# Substitutions in a minibinder against a PIN domain protein

The target is a predicted nucleic acid-binding protein from Bacteroidota that contains a PIN domain.

Target sequence: MNDNVFLDTNILVYSYSFTEKDKQKIARKLIAESNSYISTQVIQELLNTLTKKFGINWDNAKNAARESLQNNSLFVNNEKTIIKACEIAQKYRYSFYDSLIISAAISCNCVMLCSEDLQHGQIIEGKLKIINPFF

Starting binder sequence: QKKEEEGEKFPPGSFPFWLAEALMEMVEELIERLRRSGKGEKVEEIERQANELLAYIRRSVENKTFNKKEVLKKFREIKRRLKEEQ

Structure prediction before any mutation:
């Protein structure tokens, strides 16, 4: 059985980086070989990061978003995801927006959430393991 | 505001290309393993199927019909068949 893997925004960002070549390779391989999921929040954060942090124009940012949607399964955040994120934030003391990423990963029945910024090795609700693939 | 990384560019219309390259590398690694094991009509048949997948990926990029899910489905079928031979 091929398990579902949820990708945090920083994984997508690294897949486009030409300056972090080792991390780019790791991110690209992970995306290529996984049953990978992203959420509507991940796409929003990707677009914001590309345009604000990297100064990428909207045509290119839209192309990156389209590619990400082609390469990964999309979970659309909903009211249940939002309320669950509040519970996760309270219990595990992540920020709300980090908790919303975690909530979506659980909603997709992912066994793994890949992220550089979250606590590597943490298990959420006995179901979801957070992994930093660059460790 | 200056771009964060002057050396970083996002060439238009080329983004699916890197994923196809990564998948082709995975298939090429499998083909090399099959060649090193090098025995039997079934192993040769699996190698032909892997080479056909490589060609499929290349055509799908050229035709702009590339789809990760279809490539992974075919790749995993090849790996399943190889596992049955071991």
């Amino acid at each position: 059985m091929n398990d579902n893997v949820f990708l945090d925004t920083n994984i997508l960002v690294y897949s486009y980086s030409f300056t972090e070549k080792d991390k780019q390779k790791i991110a690209r391989k992970l995306i290529a070989e996984s049953n990978s999921y992203i959420s509507t929040q991940v796409i929003q954060e990707l677009l914001n990061t590309l345009t604000k942090k990297f100064g990428i124009n909207w045509d290119n940012a839209k192309n990156a978003a389209r590619e990400s949607l082609q390469n990964n399964s999309l979970f659309v955040n909903n009211e249940k995801t939002i309320i669950k994120a509040c519970e996760i934030a309270q219990k595990y003391r992540y920020s709300f927006y980090d908790s919303l990423i975690i909530s979506a990963a659980i909603s997709c029945n992912c066994v793994m959430l890949c992220s550089e910024d979250l606590q590597h090795g943490q298990i959420i609700e006995g179901k979801l393991k957070i992994i930093n693939p660059f460790f | 505001q200056k771009k964060e990384e002057e050396g970083e560019k996002f060439p238009p219309g080329s983004f699916p290309f890197w994923l196809a390259e990564a998948l082709m590398e995975m298939v090429e690694e499998l083909i090399e393993r099959l060649r090193r094991s090098g025995k039997g009509e079934k192993v040769e048949e699996i190698e032909r199927q892997a080479n056909e997948l490589l060609a499929y990926i290349r055509r799908s990029v050229e035709n702009k019909t590339f789809n990760k899910k279809e490539v992974l489905k075919k790749f995993r079928e090849i790996k399943r068949r190889l596992k049955e031979e071991q």

Every structure and binding outcome here comes from computation, not measurement.

Trial 1. E8K reverses the charge of binder loop residue Glu8, which hydrogen-bonds to target Ser17, Thr19 and the Phe18 backbone. Predicted binding is essentially unchanged, so the starting design remains the reference, on which the next substitution is made. Binder Lys8 now meets target Phe54, and binder Lys9 meets target Phe18, perhaps offsetting the lost bonds.

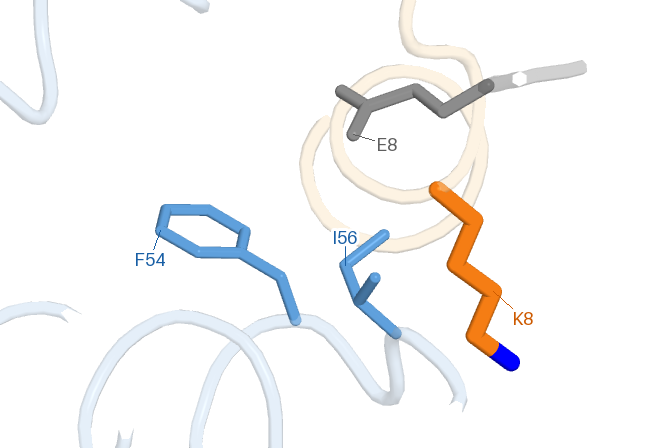
E8K with target Phe54 and Ile56, showing the old side chain in gray, the new in orange and target residues in blue. These views use one predicted model apiece and draw its polar contacts as dashes; the text goes by what most predictions agree on, which may be fewer bonds.

Trial 2. F15R replaces a helix 1 residue that grazes target Glu67, while R76V removes a helix 3 arginine that touches target Asn2 and hydrogen-bonds to Asn35 and the Glu33 backbone. Predicted binding is weaker. The variant cannot be placed reliably; valine's inability to make those bonds is one possible cause.

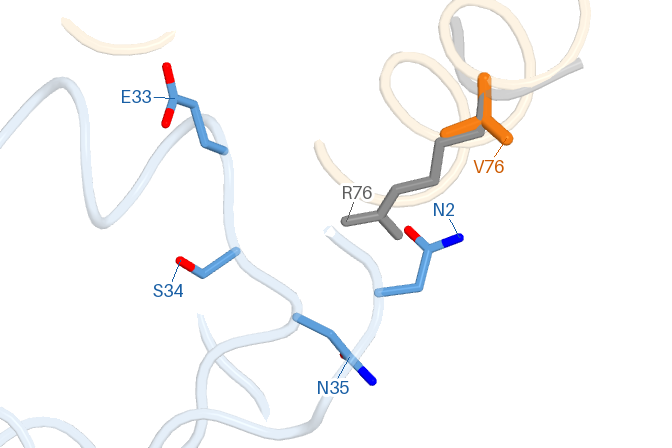
R76V with target Asn2, Glu33, Ser34 and Asn35.

Trial 3. F10S and W18E replace two binder aromatics: loop residue Phe10 lies against target Tyr16, Leu50 and Ile56, and helix 1 residue Trp18 against target Ser15, Arg28 and Ile31. The modelled interface deteriorates. No dependable arrangement emerges, plausibly because both replacements give up nonpolar surface.

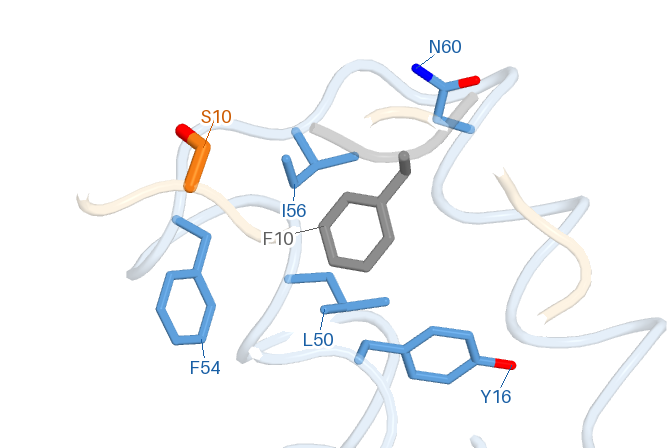
F10S with target Tyr16, Leu50 and Ile56.

Trial 4. K9E alters a binder loop residue that brushes target Phe18, and A22I enlarges a helix 1 residue just reaching target Arg28 and Ala32. Predicted binding is stronger, and both substitutions enter the reference. Each new side chain packs against those same neighbours. Isoleucine may fill space that alanine leaves empty, though neither substitution is tested alone.

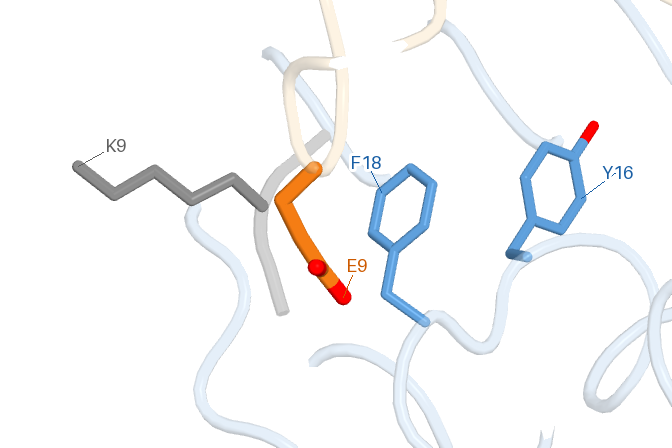
K9E with target Tyr16 and Phe18.

Trial 5. E8R changes binder Glu8, now only skimming target Phe18, while L72E replaces a helix 3 leucine resting on target Ala32 and Glu33. Predicted binding is sharply reduced. The resulting geometry is uncertain, but a carboxylate beside target Glu33 could bring repulsion and sacrifice hydrophobic packing.

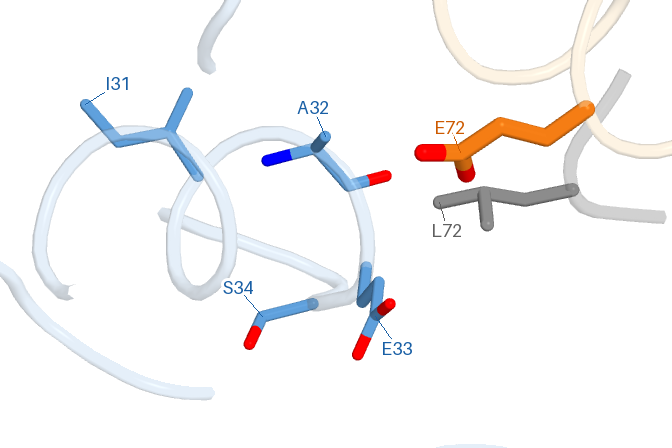
L72E with target Ala32 and Glu33.

Trial 6. K68V and L72D both alter helix 3. Binder Lys68 hydrogen-bonds to target Ser36 and the backbones of Ile31, Ser34 and Asn71; like binder Leu72, it also touches target Ala32. The modelled interface deteriorates greatly, leaving no trustworthy placement. Lysine's ammonium group suits a cluster of backbone oxygens that valine cannot satisfy, and aspartate may repel target Glu33.

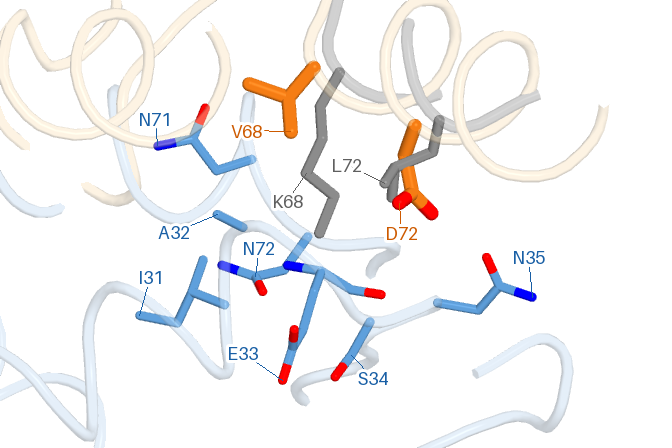
K68V and L72D with target Ile31, Glu33, Ser34 and Asn71.

Trial 7. W18Y replaces the binder tryptophan that contacts target Arg28 and Ile31 and now hydrogen-bonds to Glu67, while K68F replaces the backbone-bonding lysine. Predicted binding is much weaker. New contacts cannot be assigned, but a phenyl ring donates no conventional hydrogen bonds, so the loss of lysine is again a suspect.

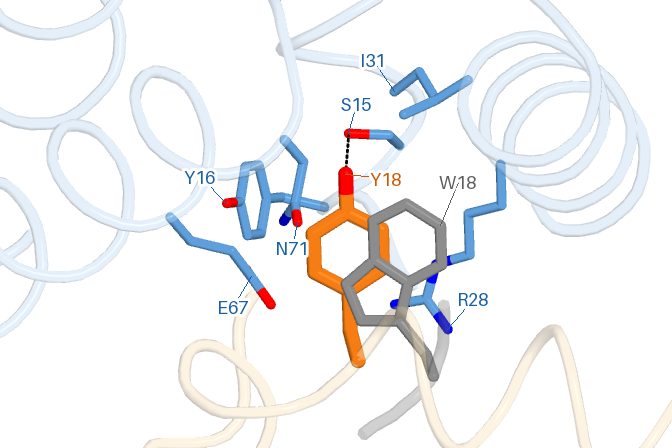
W18Y with target Arg28, Ile31 and Glu67.

Trial 8. L23A and L72Y exchange binder leucines in helices 1 and 3 that both touch target Ala32. The result is a large reduction in predicted binding, with no reliable model of the complex. Alanine may leave a gap, while tyrosine may crowd a closely fitted surface.

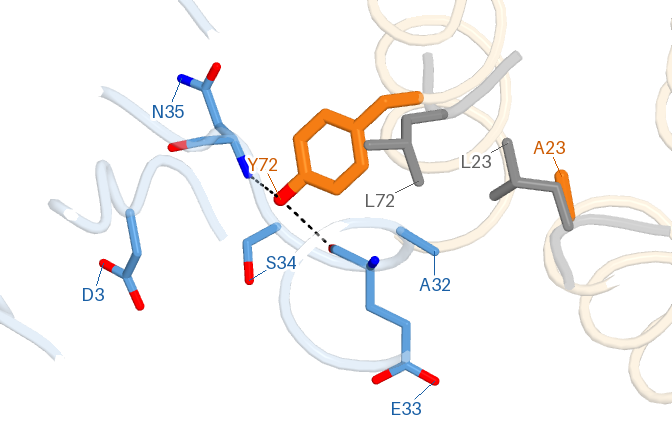
L23A and L72Y with target Asp3, Ala32 and Glu33.

Trial 9. K3L changes a lysine in the binder's N-terminal loop that has no lasting target contact. The modelled interface improves, making this the reference. The binder shifts, and its Leu3 nestles against target Tyr16, Ser17, Phe54 and Ile56. This largely hydrophobic patch probably accepts leucine more readily than a charged side chain.

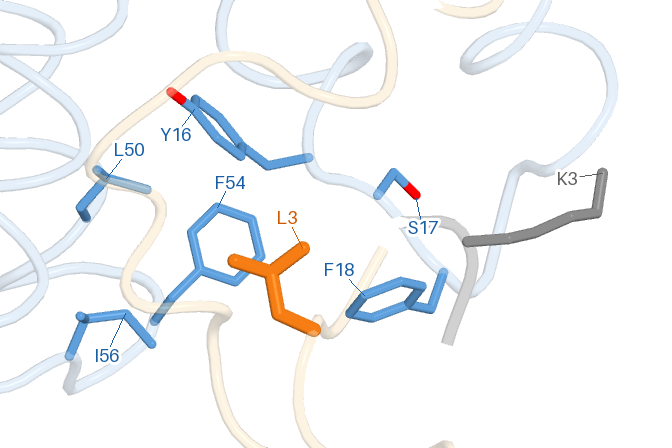
K3L with target Tyr16, Ser17, Phe54 and Ile56.

Trial 10. Q1N shortens the binder's first residue, which lies against target Tyr14, Ser17, Glu20 and Phe54; F15L replaces a ring scarcely reaching target Gln70. Predicted binding is reduced. In the repositioned binder, Leu15 touches target Glu67 and Asn71, but binder Asn1 finds no steady partner, possibly because it lacks glutamine's reach.

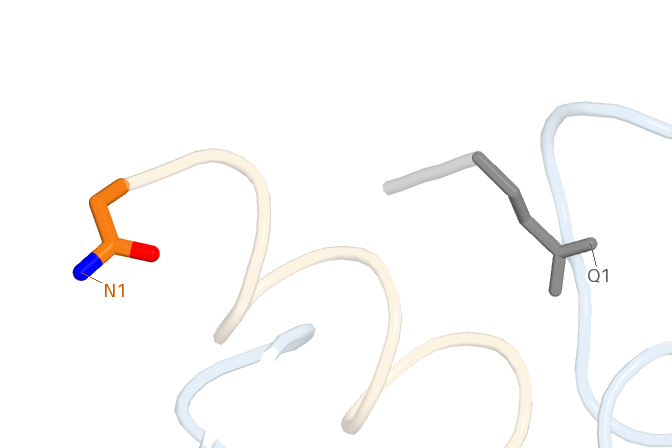
Q1N, with no target residue near enough to draw.

Trial 11. F10Y adds a hydroxyl to the binder ring contacting target Tyr16, Ile56 and Asn60, and K68L replaces the lysine bonded to the target backbone. Predicted binding is far weaker, and the binder's position is unresolved. Every nonpolar replacement of binder Lys68 so far accompanies a large loss, suggesting that its bonds matter, although each comes with another substitution.

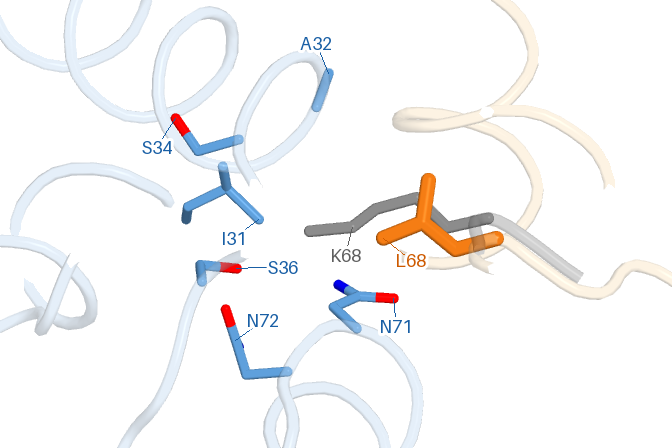
K68L with target Ile31, Ser34, Ser36 and Asn71.

Trial 12. E4L changes a binder loop residue lacking a stable partner, while W18H shrinks the ring lying on target Arg28 and Ile31. Predicted binding is improved, and both are carried forward. Binder Leu4 touches target Thr19, binder His18 makes a backbone hydrogen bond to target Glu67, and binder Glu9 bonds to target Ser17 and Phe18. Some packing on target Ala32 is lost as the binder moves, so the gain may reflect the whole rearrangement.

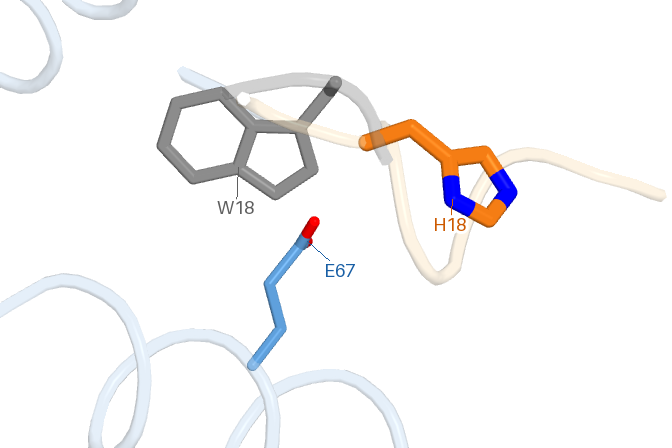
W18H with target Glu67.

Trial 13. F15L, alone this time, replaces a binder ring that now sits among target Tyr16, Leu50, Ile56, Asn60 and Ala64. The modelled interface deteriorates. Leucine keeps only target Tyr16, probably covering this patch less well. The binder also shifts, trading its Glu9 bonds for contacts through its Lys2 and Leu3.

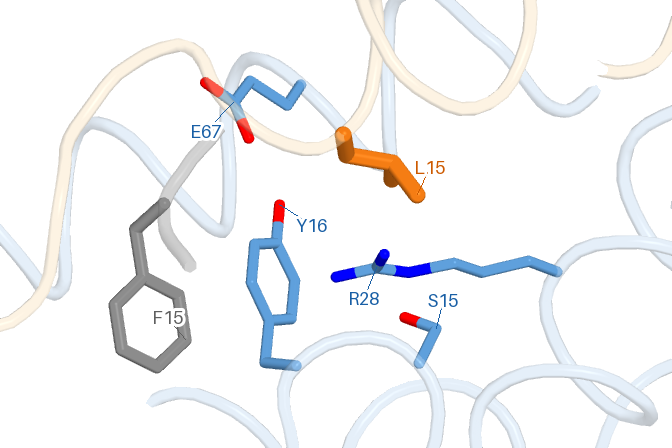
F15L with target Ser15, Tyr16, Arg28 and Glu67.

Trial 14. P11N replaces a binder loop proline touching target Phe18, and R76Q replaces the arginine bonded to target Asn2, Asn35 and the Glu33 backbone. Weaker predicted binding follows. Binder Asn11 has no persistent contact, and binder Gln76 keeps a hydrogen bond only to target Asn35. Either a looser loop or the shorter, uncharged side chain could be responsible.

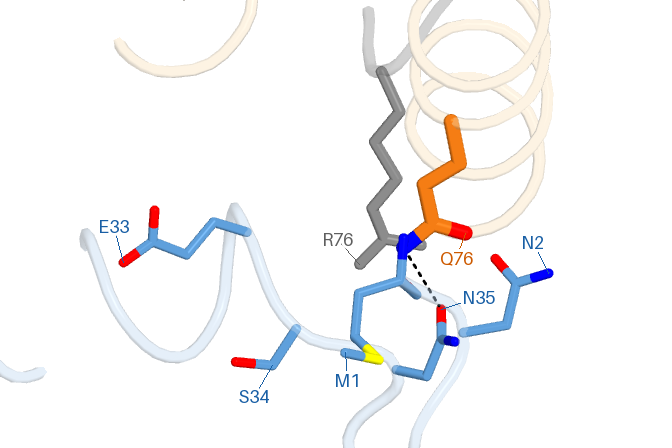
R76Q with target Asn2, Glu33 and Asn35.

Trial 15. S14L and F17Y alter helix 1, where binder Ser14 grazes target Tyr16 and Phe18, and binder Phe17 contacts target Ser15, Tyr16, Arg28 and Glu67. Predicted binding is reduced. After a shift, binder Leu14 merely brushes target Glu67, and binder Tyr17 has no steady contact. The added hydroxyl or the bulkier leucine may fit the earlier arrangement poorly.

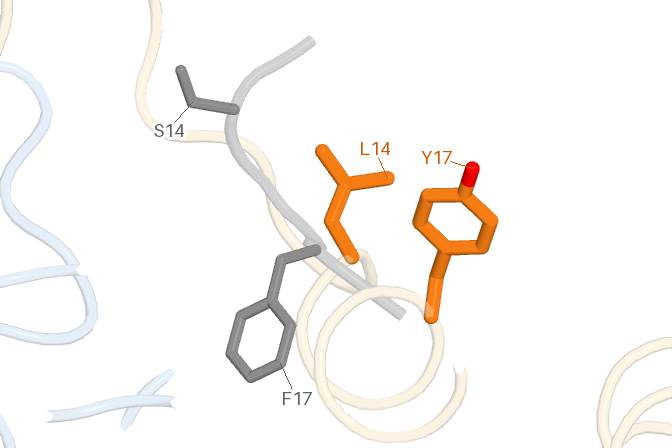
S14L and F17Y, with no target residue near enough to draw.

Trial 16. F15Y adds a hydroxyl to the binder ring beside target Tyr16, Leu50 and Ile56. The modelled interface deteriorates markedly. The binder shifts, and its Tyr15 leaves that patch for a glancing contact with target Arg28. Burying a hydroxyl among mostly nonpolar neighbours is probably too costly.

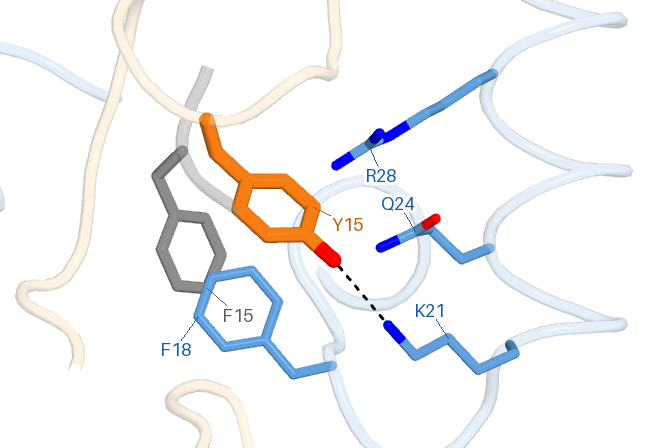
F15Y with target Phe18, Lys21, Gln24 and Arg28.

Trial 17. P16N replaces a helix 1 proline resting on target Glu67, together with R76Q at the arginine bonded to target Asn2, Glu33 and Asn35. Predicted binding is weaker. Binder Asn16 gains hydrogen bonds to target Gln70 and Asn71, while binder Gln76 bonds only to the target Met1 backbone. These gains may not repay the loss of arginine's network.

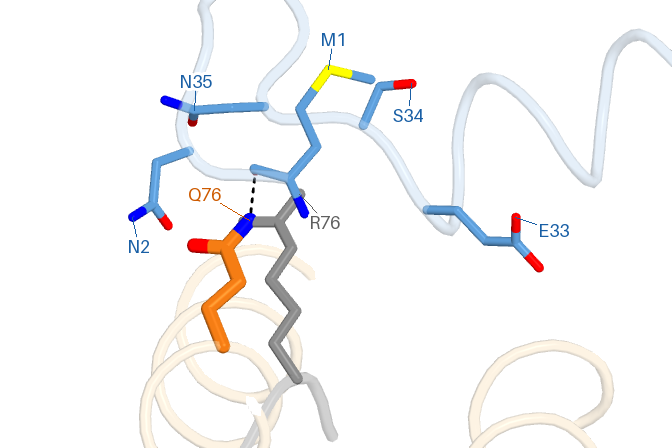
R76Q with target Met1, Asn2, Glu33 and Asn35.

Trial 18. F15L and P16Q replace the binder ring on the target's Tyr16 patch and the proline against target Glu67. Predicted binding is stronger, and this variant becomes the reference. The binder resettles: its Leu15 meets target Ser15, Tyr16 and Arg28, and its Gln16 touches target Glu67 and hydrogen-bonds to Asn71. Since F15L alone loses against the same reference, P16Q makes the difference here, perhaps by securing an arrangement that suits leucine.

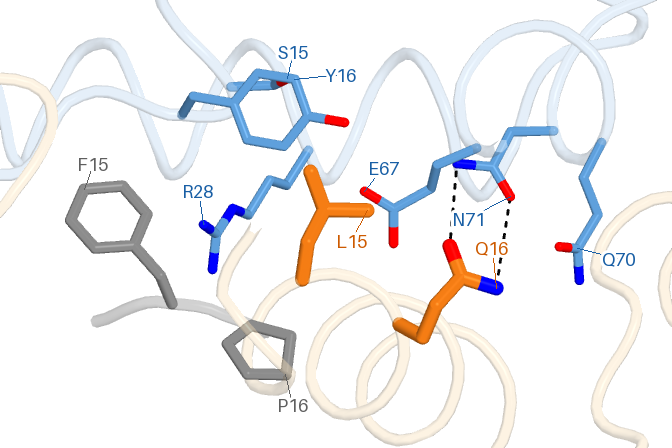
F15L and P16Q with target Tyr16, Arg28, Glu67 and Asn71.

This last variant is the best overall. It carries K3L, E4L, K9E, F15L, P16Q, W18H and A22I, has a confidently modelled interface, and is predicted to bind far better than the starting design.

Final binder sequence: QKLLEEGEEFPPGSLQFHLAEILMEMVEELIERLRRSGKGEKVEEIERQANELLAYIRRSVENKTFNKKEVLKKFREIKRRLKEEQ

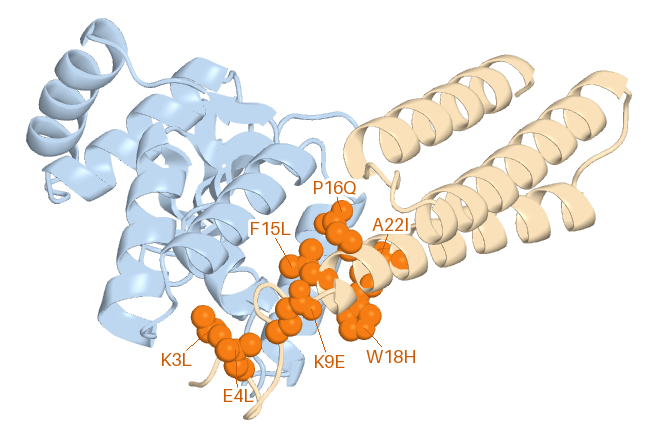
The final complex, with the target pale blue, the binder pale orange and substituted side chains as orange spheres.

The predictions favor keeping the binder's helix 3 contacts: Lys68 donating hydrogen bonds to the target backbone, Leu72 packing beside target Glu33, and Arg76 reaching the target's N-terminus and Glu33 backbone. They argue against nonpolar residues at binder position 68, acids or tyrosine at 72, and shorter neutral residues at 76, though all this evidence comes from paired substitutions.

They also favor hydrophobic cover for target Tyr16, Leu50, Phe54 and Ile56, supplied in the final design by binder Leu3 and Phe10. Along binder helix 1, aliphatic Leu19, Ile22 and Leu23 gather around target Ala32. Binder position 15 is best kept nonpolar, avoiding tyrosine: phenylalanine is preferred beside Pro16, while leucine succeeds when Gln16 accompanies it and bonds to target Asn71. Because the binder's loop and the start of helix 1 change partners readily, substitutions there are best judged together with their neighbours.